# Nanobody mutations against a CheY-like receiver domain

The target was the CheY chemotaxis protein, or a CheY-like receiver domain, from Atopomonas.

Target sequence: MSPTMRHFVLIEDNPLDIDLIQRAFARLGQAQALQVVASCSQARQLFAQWQNQEALPALILLDINLHGESGLDLLEELRAQPLTEHIPVVVLSSSQEHCDIKRAYRSGVNAYLQKPMEFAELRSLLAEIASFWGQHNITCH

Starting nanobody, numbered sequentially: QVQLQESGGGLVQAGGSLRLSCAVSGIILSDADMYWYRQAPGKQRELVAIIGSDGKITYADSAKGRFTISRDNTKNTVYLQMDNLKPEDTAVYYCNAEHEGEEYWGQGTQVTVSS

In silico complex, binder last:
Amino acid sequence: MSPTMRHFVLIEDNPLDIDLIQRAFARLGQAQALQVVASCSQARQLFAQWQNQEALPALILLDINLHGESGLDLLEELRAQPLTEHIPVVVLSSSQEHCDIKRAYRSGVNAYLQKPMEFAELRSLLAEIASFWGQHNITCH
Amino acid sequence: QVQLQESGGGLVQAGGSLRLSCAVSGIILSDADMYWYRQAPGKQRELVAIIGSDGKITYADSAKGRFTISRDNTKNTVYLQMDNLKPEDTAVYYCNAEHEGEEYWGQGTQVTVSS
């Protein structure tokens, strides 16, 4: 039986941002759709679990800055493995530095978005992301 | 009519303390998610602290360990206790309430921290 639920993975280590994004998903009625991963170590553990035929997410929301490690390293790891190379990845970052944007696109990011500072703007952006990636986008898996 | 009124701002020396208050009318405070934001001159507004209707409290890194958000439901008031203030804390501080999908803003209170 194929799963009919779409789910998102958030890779983010900032507790304030995690709290905000979780509240935004709850206001959209989609609190159950969001799996939070708070470190690179936890992310790599999750990636390994996918090798055991677990359902892949419809989208990974990725922060670049994870305890002094770059989230773009995780993106490169995802793109290097056949199982995960097609999972949509959207960067959601407070940074608009040119070098981060360039590296993200060279590494195969699907979109690079600036993280809004206000809750209403964040909720609106996440509604658009959930609609496109969770309902309209056709995944390869 | 929902109204939020901040008070408690002012001029304080570095290392000092201030307590901000946000008096809320028109909604029941325990049903709302309450936020403190701040905006320094020439900077974008930034979130400082959250106290949700569920009681969960979360702080920005810049506030953690120095600021304490709390609420008194009998007075329908949210507080931000700010200790060990630094010049970079100088900003207009705004109270924000989110209730049933609607957001409400106060007018802001100025905090100035001198060296």
């Amino acid at each position: 039986m194929s799963p009919t639920m779409r789910h998102f993975v958030l890779i983010e280590d900032n507790p304030l941002d995690i709290d905000l994004i979780q509240r935004a998903f709850a206001r959209l009625g989609q609190a159950q759709a969001l799996q939070v991963v708070a470190s690179c170590s936890q992310a790599r553990q999750l990636f390994a679990q996918w090798q055991n035929q677990e359902a892949l997410p419809a989208l990974i929301l990725l922060d670049i800055n994870l305890h002094g490690e770059s989230g773009l390293d995780l993106l490169e790891e995802l793109r290097a493995q056949p199982l995960t190379e097609h999972i949509p990845v959207v960067v959601l970052s407070s940074s608009q530095e040119h070098c981060d944007i360039k590296r993200a696109y060279r590494s195969g990011v699907n979109a690079y978005l600036q993280k809004p500072m206000e809750f209403a703007e964040l909720r609106s952006l996440l509604a658009e992301i959930a609609s496109f990636w969770g309902q309209h986008n056709i995944t390869c898996h | 009519q929902v109204q939020l009124q901040e008070s408690g701002g002012g001029l304080v020396q570095a290392g000092g303390s201030l307590r901000l208050s946000c008096a809320v009318s028109g909604i029941i405070l325990s049903d709302a998610d309450m936020y403190w934001y701040r905006q320094a001159p020439g900077k974008q507004r930034e979130l400082v602290a959250i106290i949700g209707s569920d009681g969960k409290i979360t702080y920005a890194d810049s506030a953690k360990g120095r600021f304490t958000i709390s609420r008194d439901n009998t007075k329908n008031t949210v507080y931000l206790q700010m200790d060990n203030l630094k010049p970079e804390d100088t900003a207009v501080y705004y109270c924000n309430a989110e209730h049933e999908g609607e957001e409400y803003w106060g007018q802001g209170t100025q905090v100035t921290v001198s060296s």

All structures here were modeled, so every effect on binding should be read as a prediction, not a measurement.

## Round 1: E to D at position 98, E to G at position 100

These CDR3 mutations were predicted to be harmless but no help. The shorter D98 kept the salt bridge to target R27 and added one to R123, while position 100 had no lasting contact either way. Binder Y35 settled against target F119, but binder E103 lost its hydrogen bond to the target's A120 backbone, possibly offsetting the gains. The starting design remained the parent.

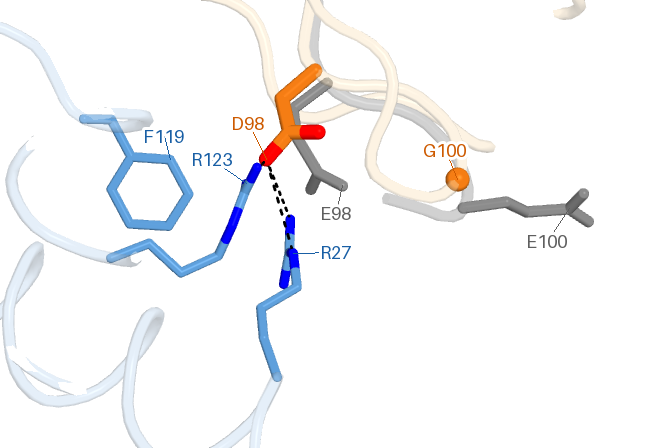
E to D at position 98 and E to G at position 100 near target R27, F119 and R123, with old side chains gray, new ones orange and target residues blue. These views use one predicted model apiece and draw its polar contacts as dashes; the discussion ignores those that don't recur across predictions.

## Round 2: E to D at position 98, E to G at position 100, G to D at position 101

The predicted effect was neutral. In CDR3, G101 had only grazed target R123, whereas D101 formed salt bridges with R27 and R123. The other contacts changed as in round 1, leaving it unclear why the added pairing brought no benefit. The parent stayed.

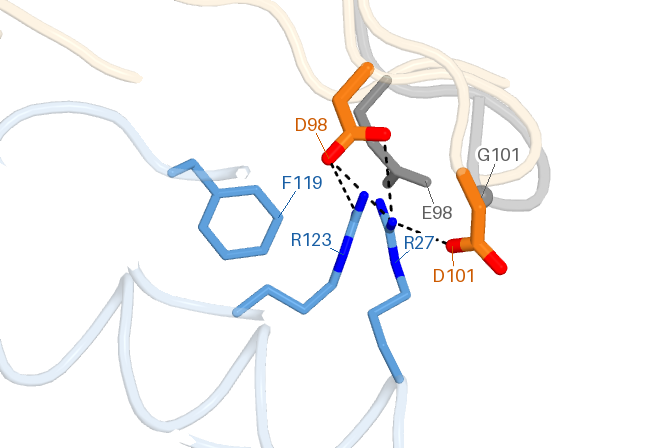
E to D at position 98 and G to D at position 101, with target R27, F119 and R123.

## Round 3: I to T at position 50, G to R at position 52, T to P at position 58

This CDR2 variant underperformed badly in silico and was dropped. In the parent, I50 lay against target L16, D19 and L20, G52 sat near R23, and T58 hydrogen-bonded to D19. The variant could not be placed reliably on the target. An arginine beside R23 or a proline lacking threonine's hydroxyl might have been responsible, but neither was tested alone.

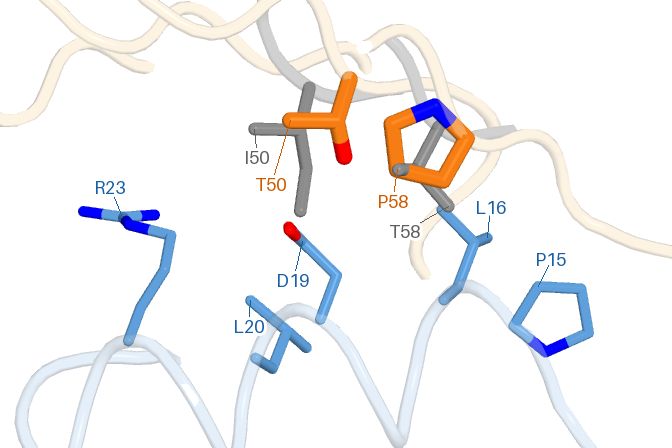
T to P at position 58 and I to T at position 50, with target P15, L16, D19, L20 and R23.

## Round 4: E to D at position 98

Alone, this mutation left predicted binding about level. D98 bridged target R27 and R123, made a backbone hydrogen bond with R27 and still touched F119. Once more, binder Y35 gained contact with F119 as binder E103 lost its hydrogen bond. Either acid seemed to suit the site, and the parent was unchanged.

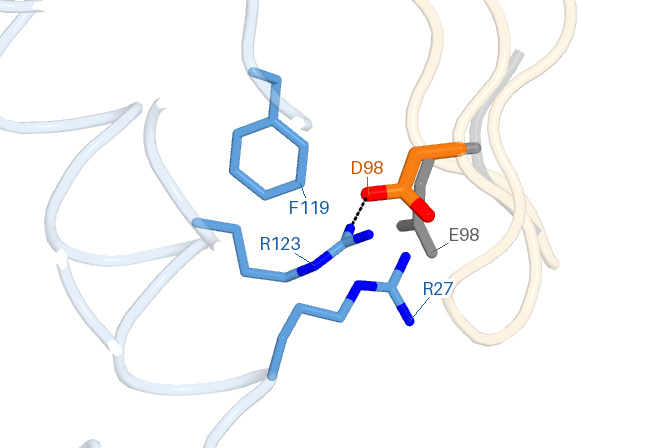
E to D at position 98, with target R27, F119 and R123.

## Round 5: E to D at position 98, G to D at position 101, E to Q at position 103

This combination was predicted to bind more tightly and became the parent. D98 paired with target R27, D101 bridged R27 and R123, and binder Y35 met F119. Q103 rested on target A120 without the former hydrogen bond. Unlike round 2, this variant retained E100 and neutralized position 103, so the gain could not be assigned to the new salt bridges alone.

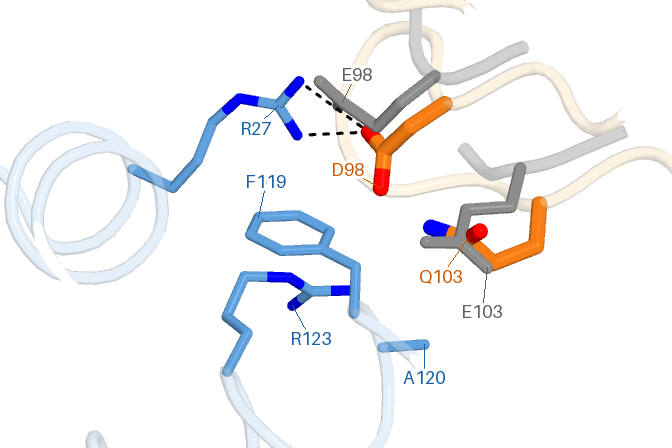
E to D at position 98 and E to Q at position 103, with target R27, F119, A120 and R123.

## Round 6: Y to D at position 35, Y to R at position 59, D to S at position 98

The predicted effect was strongly negative, and the parent was kept. No dependable binding pose emerged. The mutations removed the CDR1 ring that touched target F119 and an acid that paired with R27, and put a charge in CDR2 near L16. Any of these could have contributed.

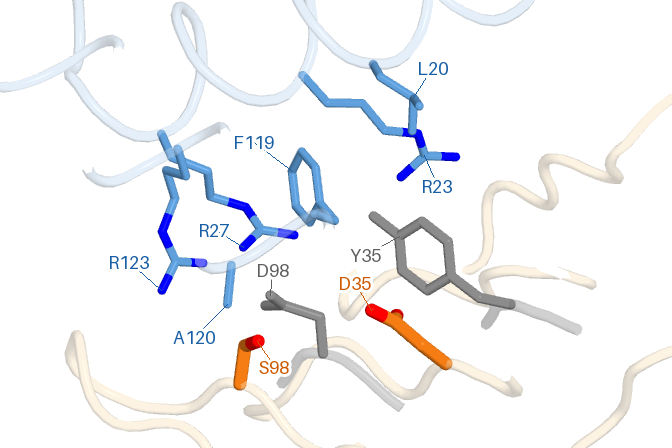
D to S at position 98 and Y to D at position 35, with target L20, R23, R27, F119, A120 and R123.

## Round 7: G to D at position 52

This CDR2 mutation was predicted to destabilize the complex and was discarded. D52 made a salt bridge with target R23, which glycine had only brushed. However, binder D33 and D54 lost their bridges to that arginine, and binder K56 left target D19. The new acid apparently competed for a partner that was already well served.

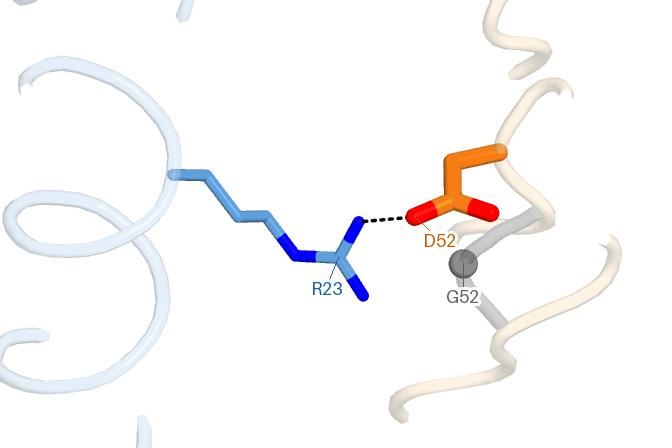
G to D at position 52, with target R23.

## Round 8: I to V at position 50, T to S at position 58

The pair outperformed the parent in silico and replaced it. I50 had pressed against target L16 and L20, while V50 made only light contacts nearby. S58 gave up contact with target P15 but kept L16 and the hydrogen bond to D19. Smaller side chains may have let CDR2 sit more comfortably against this helix, though the contacts alone did not explain the gain.

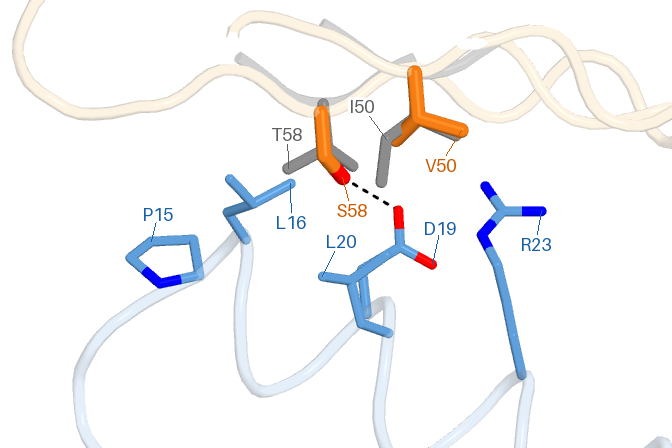
T to S at position 58 and I to V at position 50, with target P15, L16, D19, L20 and R23.

## Round 9: D to N at position 98

The variant was predicted to bind much more weakly and was rejected. N98 still touched target F119 but lost the salt bridges to R27 and R123, and binder D101 also lost R27. A new hydrogen bond from binder K56 to target Q22 did not compensate. Because asparagine is close to aspartate in shape, the result pointed to the importance of the charge.

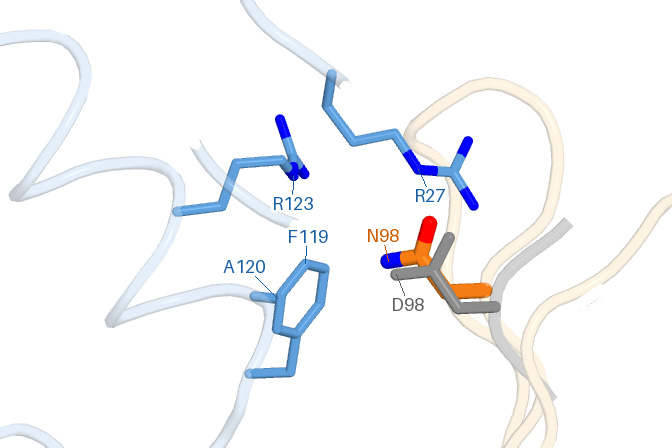
D to N at position 98, with target R27, F119, A120 and R123.

## Round 10: Y to F at position 35

This mutation was predicted to be helpful and was carried forward. Both rings lay against target F119, so removing the hydroxyl may have better suited that nonpolar neighbor. Elsewhere, binder D98 gained a backbone hydrogen bond with target R27, and binder K56 lost a salt bridge to target D19.

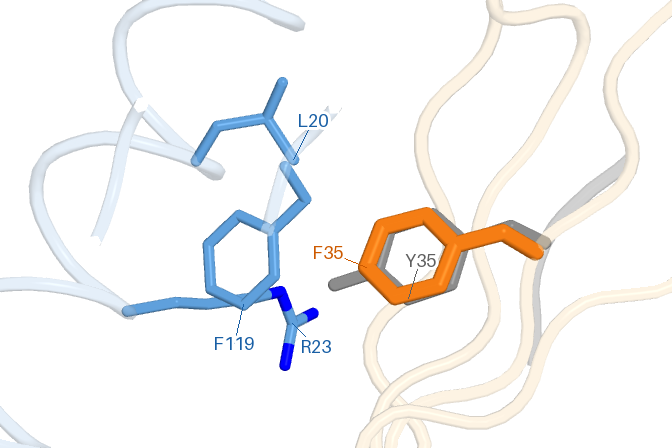
Y to F at position 35, with target L20, R23 and F119.

## Round 11: K to R at position 56, D to Q at position 101

Together these were predicted to be harmless, without displacing the parent. R56 traded contact with target D19 for a hydrogen bond to Q22, but brought its charge close to R23. Q101 replaced the salt bridges with hydrogen bonds to target R123. A neutral polar residue therefore seemed tolerable at 101, at least alongside R56.

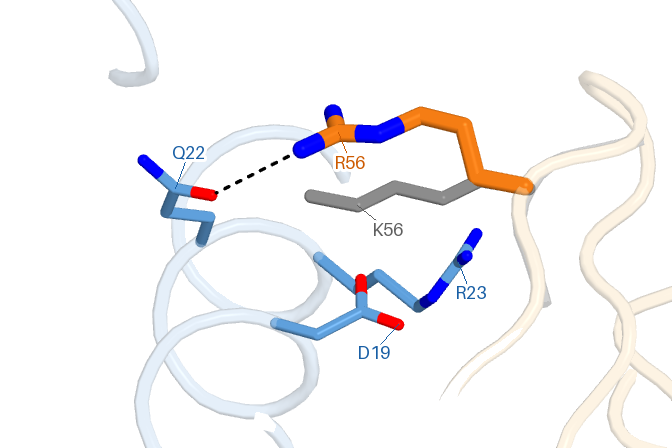
K to R at position 56, with target D19, Q22 and R23.

## Round 12: F to W at position 35, I to L at position 57, D to F at position 101

These mutations were predicted to destabilize the complex severely and were not kept. W35 reached target L20 as well as F119, while L57 lost a faint contact with D19. F101 lay against target R27 and R123 without salt bridges, and binder D98 lost its backbone hydrogen bond. Lost polar pairing or excess bulk could each have been costly.

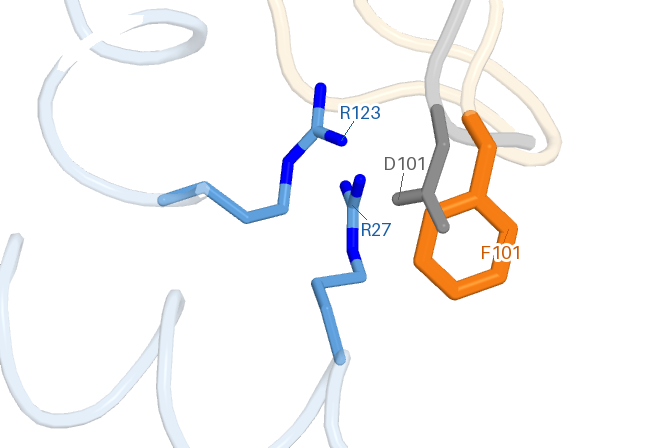
D to F at position 101, with target R27 and R123.

## Round 13: V to I at position 50, S to T at position 58, D to E at position 98

Restoring these starting residues had a negative predicted effect, so the parent stood. I50 leaned on target R23, T58 kept serine's contacts, and E98 retained the salt bridges but not the backbone hydrogen bond to R27. The result agreed with round 8 in favoring the smaller CDR2 pair, although position 98 may also have contributed.

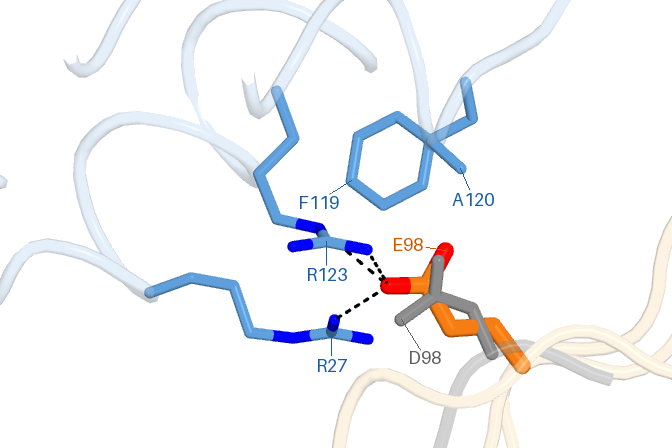
D to E at position 98, with target R27, F119, A120 and R123.

## Round 14: D to Y at position 33, Y to T at position 59, D to Y at position 98

The design underperformed by a wide margin in silico and was set aside. In CDR1, Y33 touched target R23 and F119 in place of salt bridges to R23 and R27. Y98 hydrogen-bonded to target R123 but also gave up its ionic pairing, while position 59 stayed peripheral. Aromatic contact seemed a poor substitute for acids among these arginines.

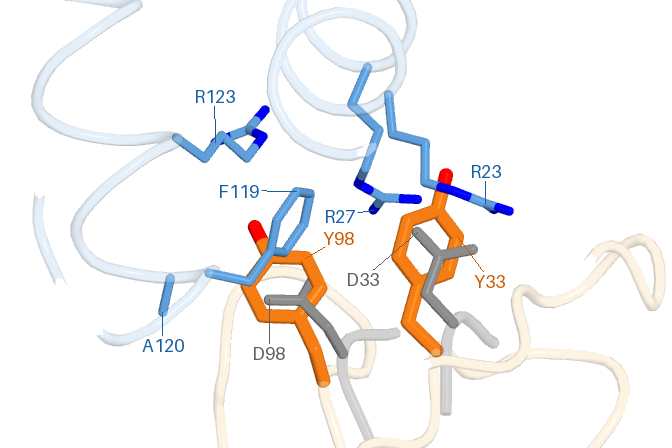
D to Y at positions 98 and 33, with target R23, R27, F119, A120 and R123.

## Round 15: D to S at position 33, S to A at position 53, D to G at position 101

The set was predicted to be very harmful, leaving the parent in place. S33 and G101 made only glancing contacts where the aspartates had bridged target R23, R27 and R123. In CDR2, A53 lost a slight contact with R23. Removing both acids was the likely cause, though their separate shares were unknown.

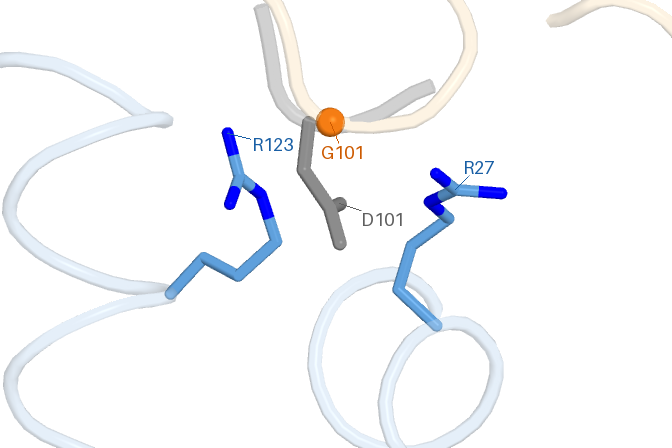
D to G at position 101, with target R27 and R123.

## Round 16: D to V at position 98

Valine was predicted to make the nanobody bind more weakly and was not adopted. It kept contact with target F119, but both it and binder D101 lacked salt bridges to R27 and R123. As in round 9, D98 appeared to support its neighbor's pairing. The contacts did not clearly explain why valine cost less than asparagine.

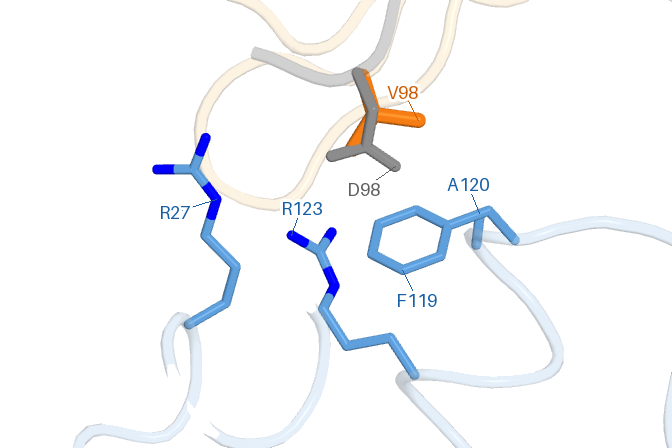
D to V at position 98, with target R27, F119, A120 and R123.

## The final design

The best design came from round 10 and carried F35, V50, S58, D98, D101 and Q103. It far outperformed the starting nanobody in silico, with a confidently modeled interface.

Final sequence: QVQLQESGGGLVQAGGSLRLSCAVSGIILSDADMFWYRQAPGKQRELVAVIGSDGKISYADSAKGRFTISRDNTKNTVYLQMDNLKPEDTAVYYCNADHEDEQYWGQGTQVTVSS

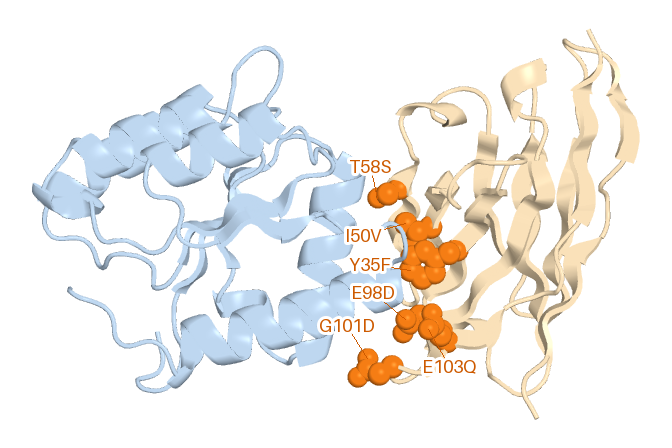
The whole final complex, with the target pale blue, the binder pale orange and side chains that differ from the start as orange spheres.

## What this target wants from a binder

The predictions favored acids facing the target's R23, R27 and R123, supplied by binder D33, D54, D98 and D101. The clearest need was a negative charge at 98, while 101 tolerated glutamine in one combination.

They also favored phenylalanine at binder position 35 against target F119, and the small V50 and S58 pair beside target L16 and D19, with a hydroxyl at 58 bonding to D19. Binder Q103 rested on target A120. In the framework, L47 covered target L16 and L20, Y37 hydrogen-bonded to the F119 backbone, and R45 and W105 met E118, though none of these was varied.

The predictions argued against neutralizing position 98, crowding target R23 with another acid at 52, and combinations that replaced the arginine-facing aspartates with aromatic or very small residues.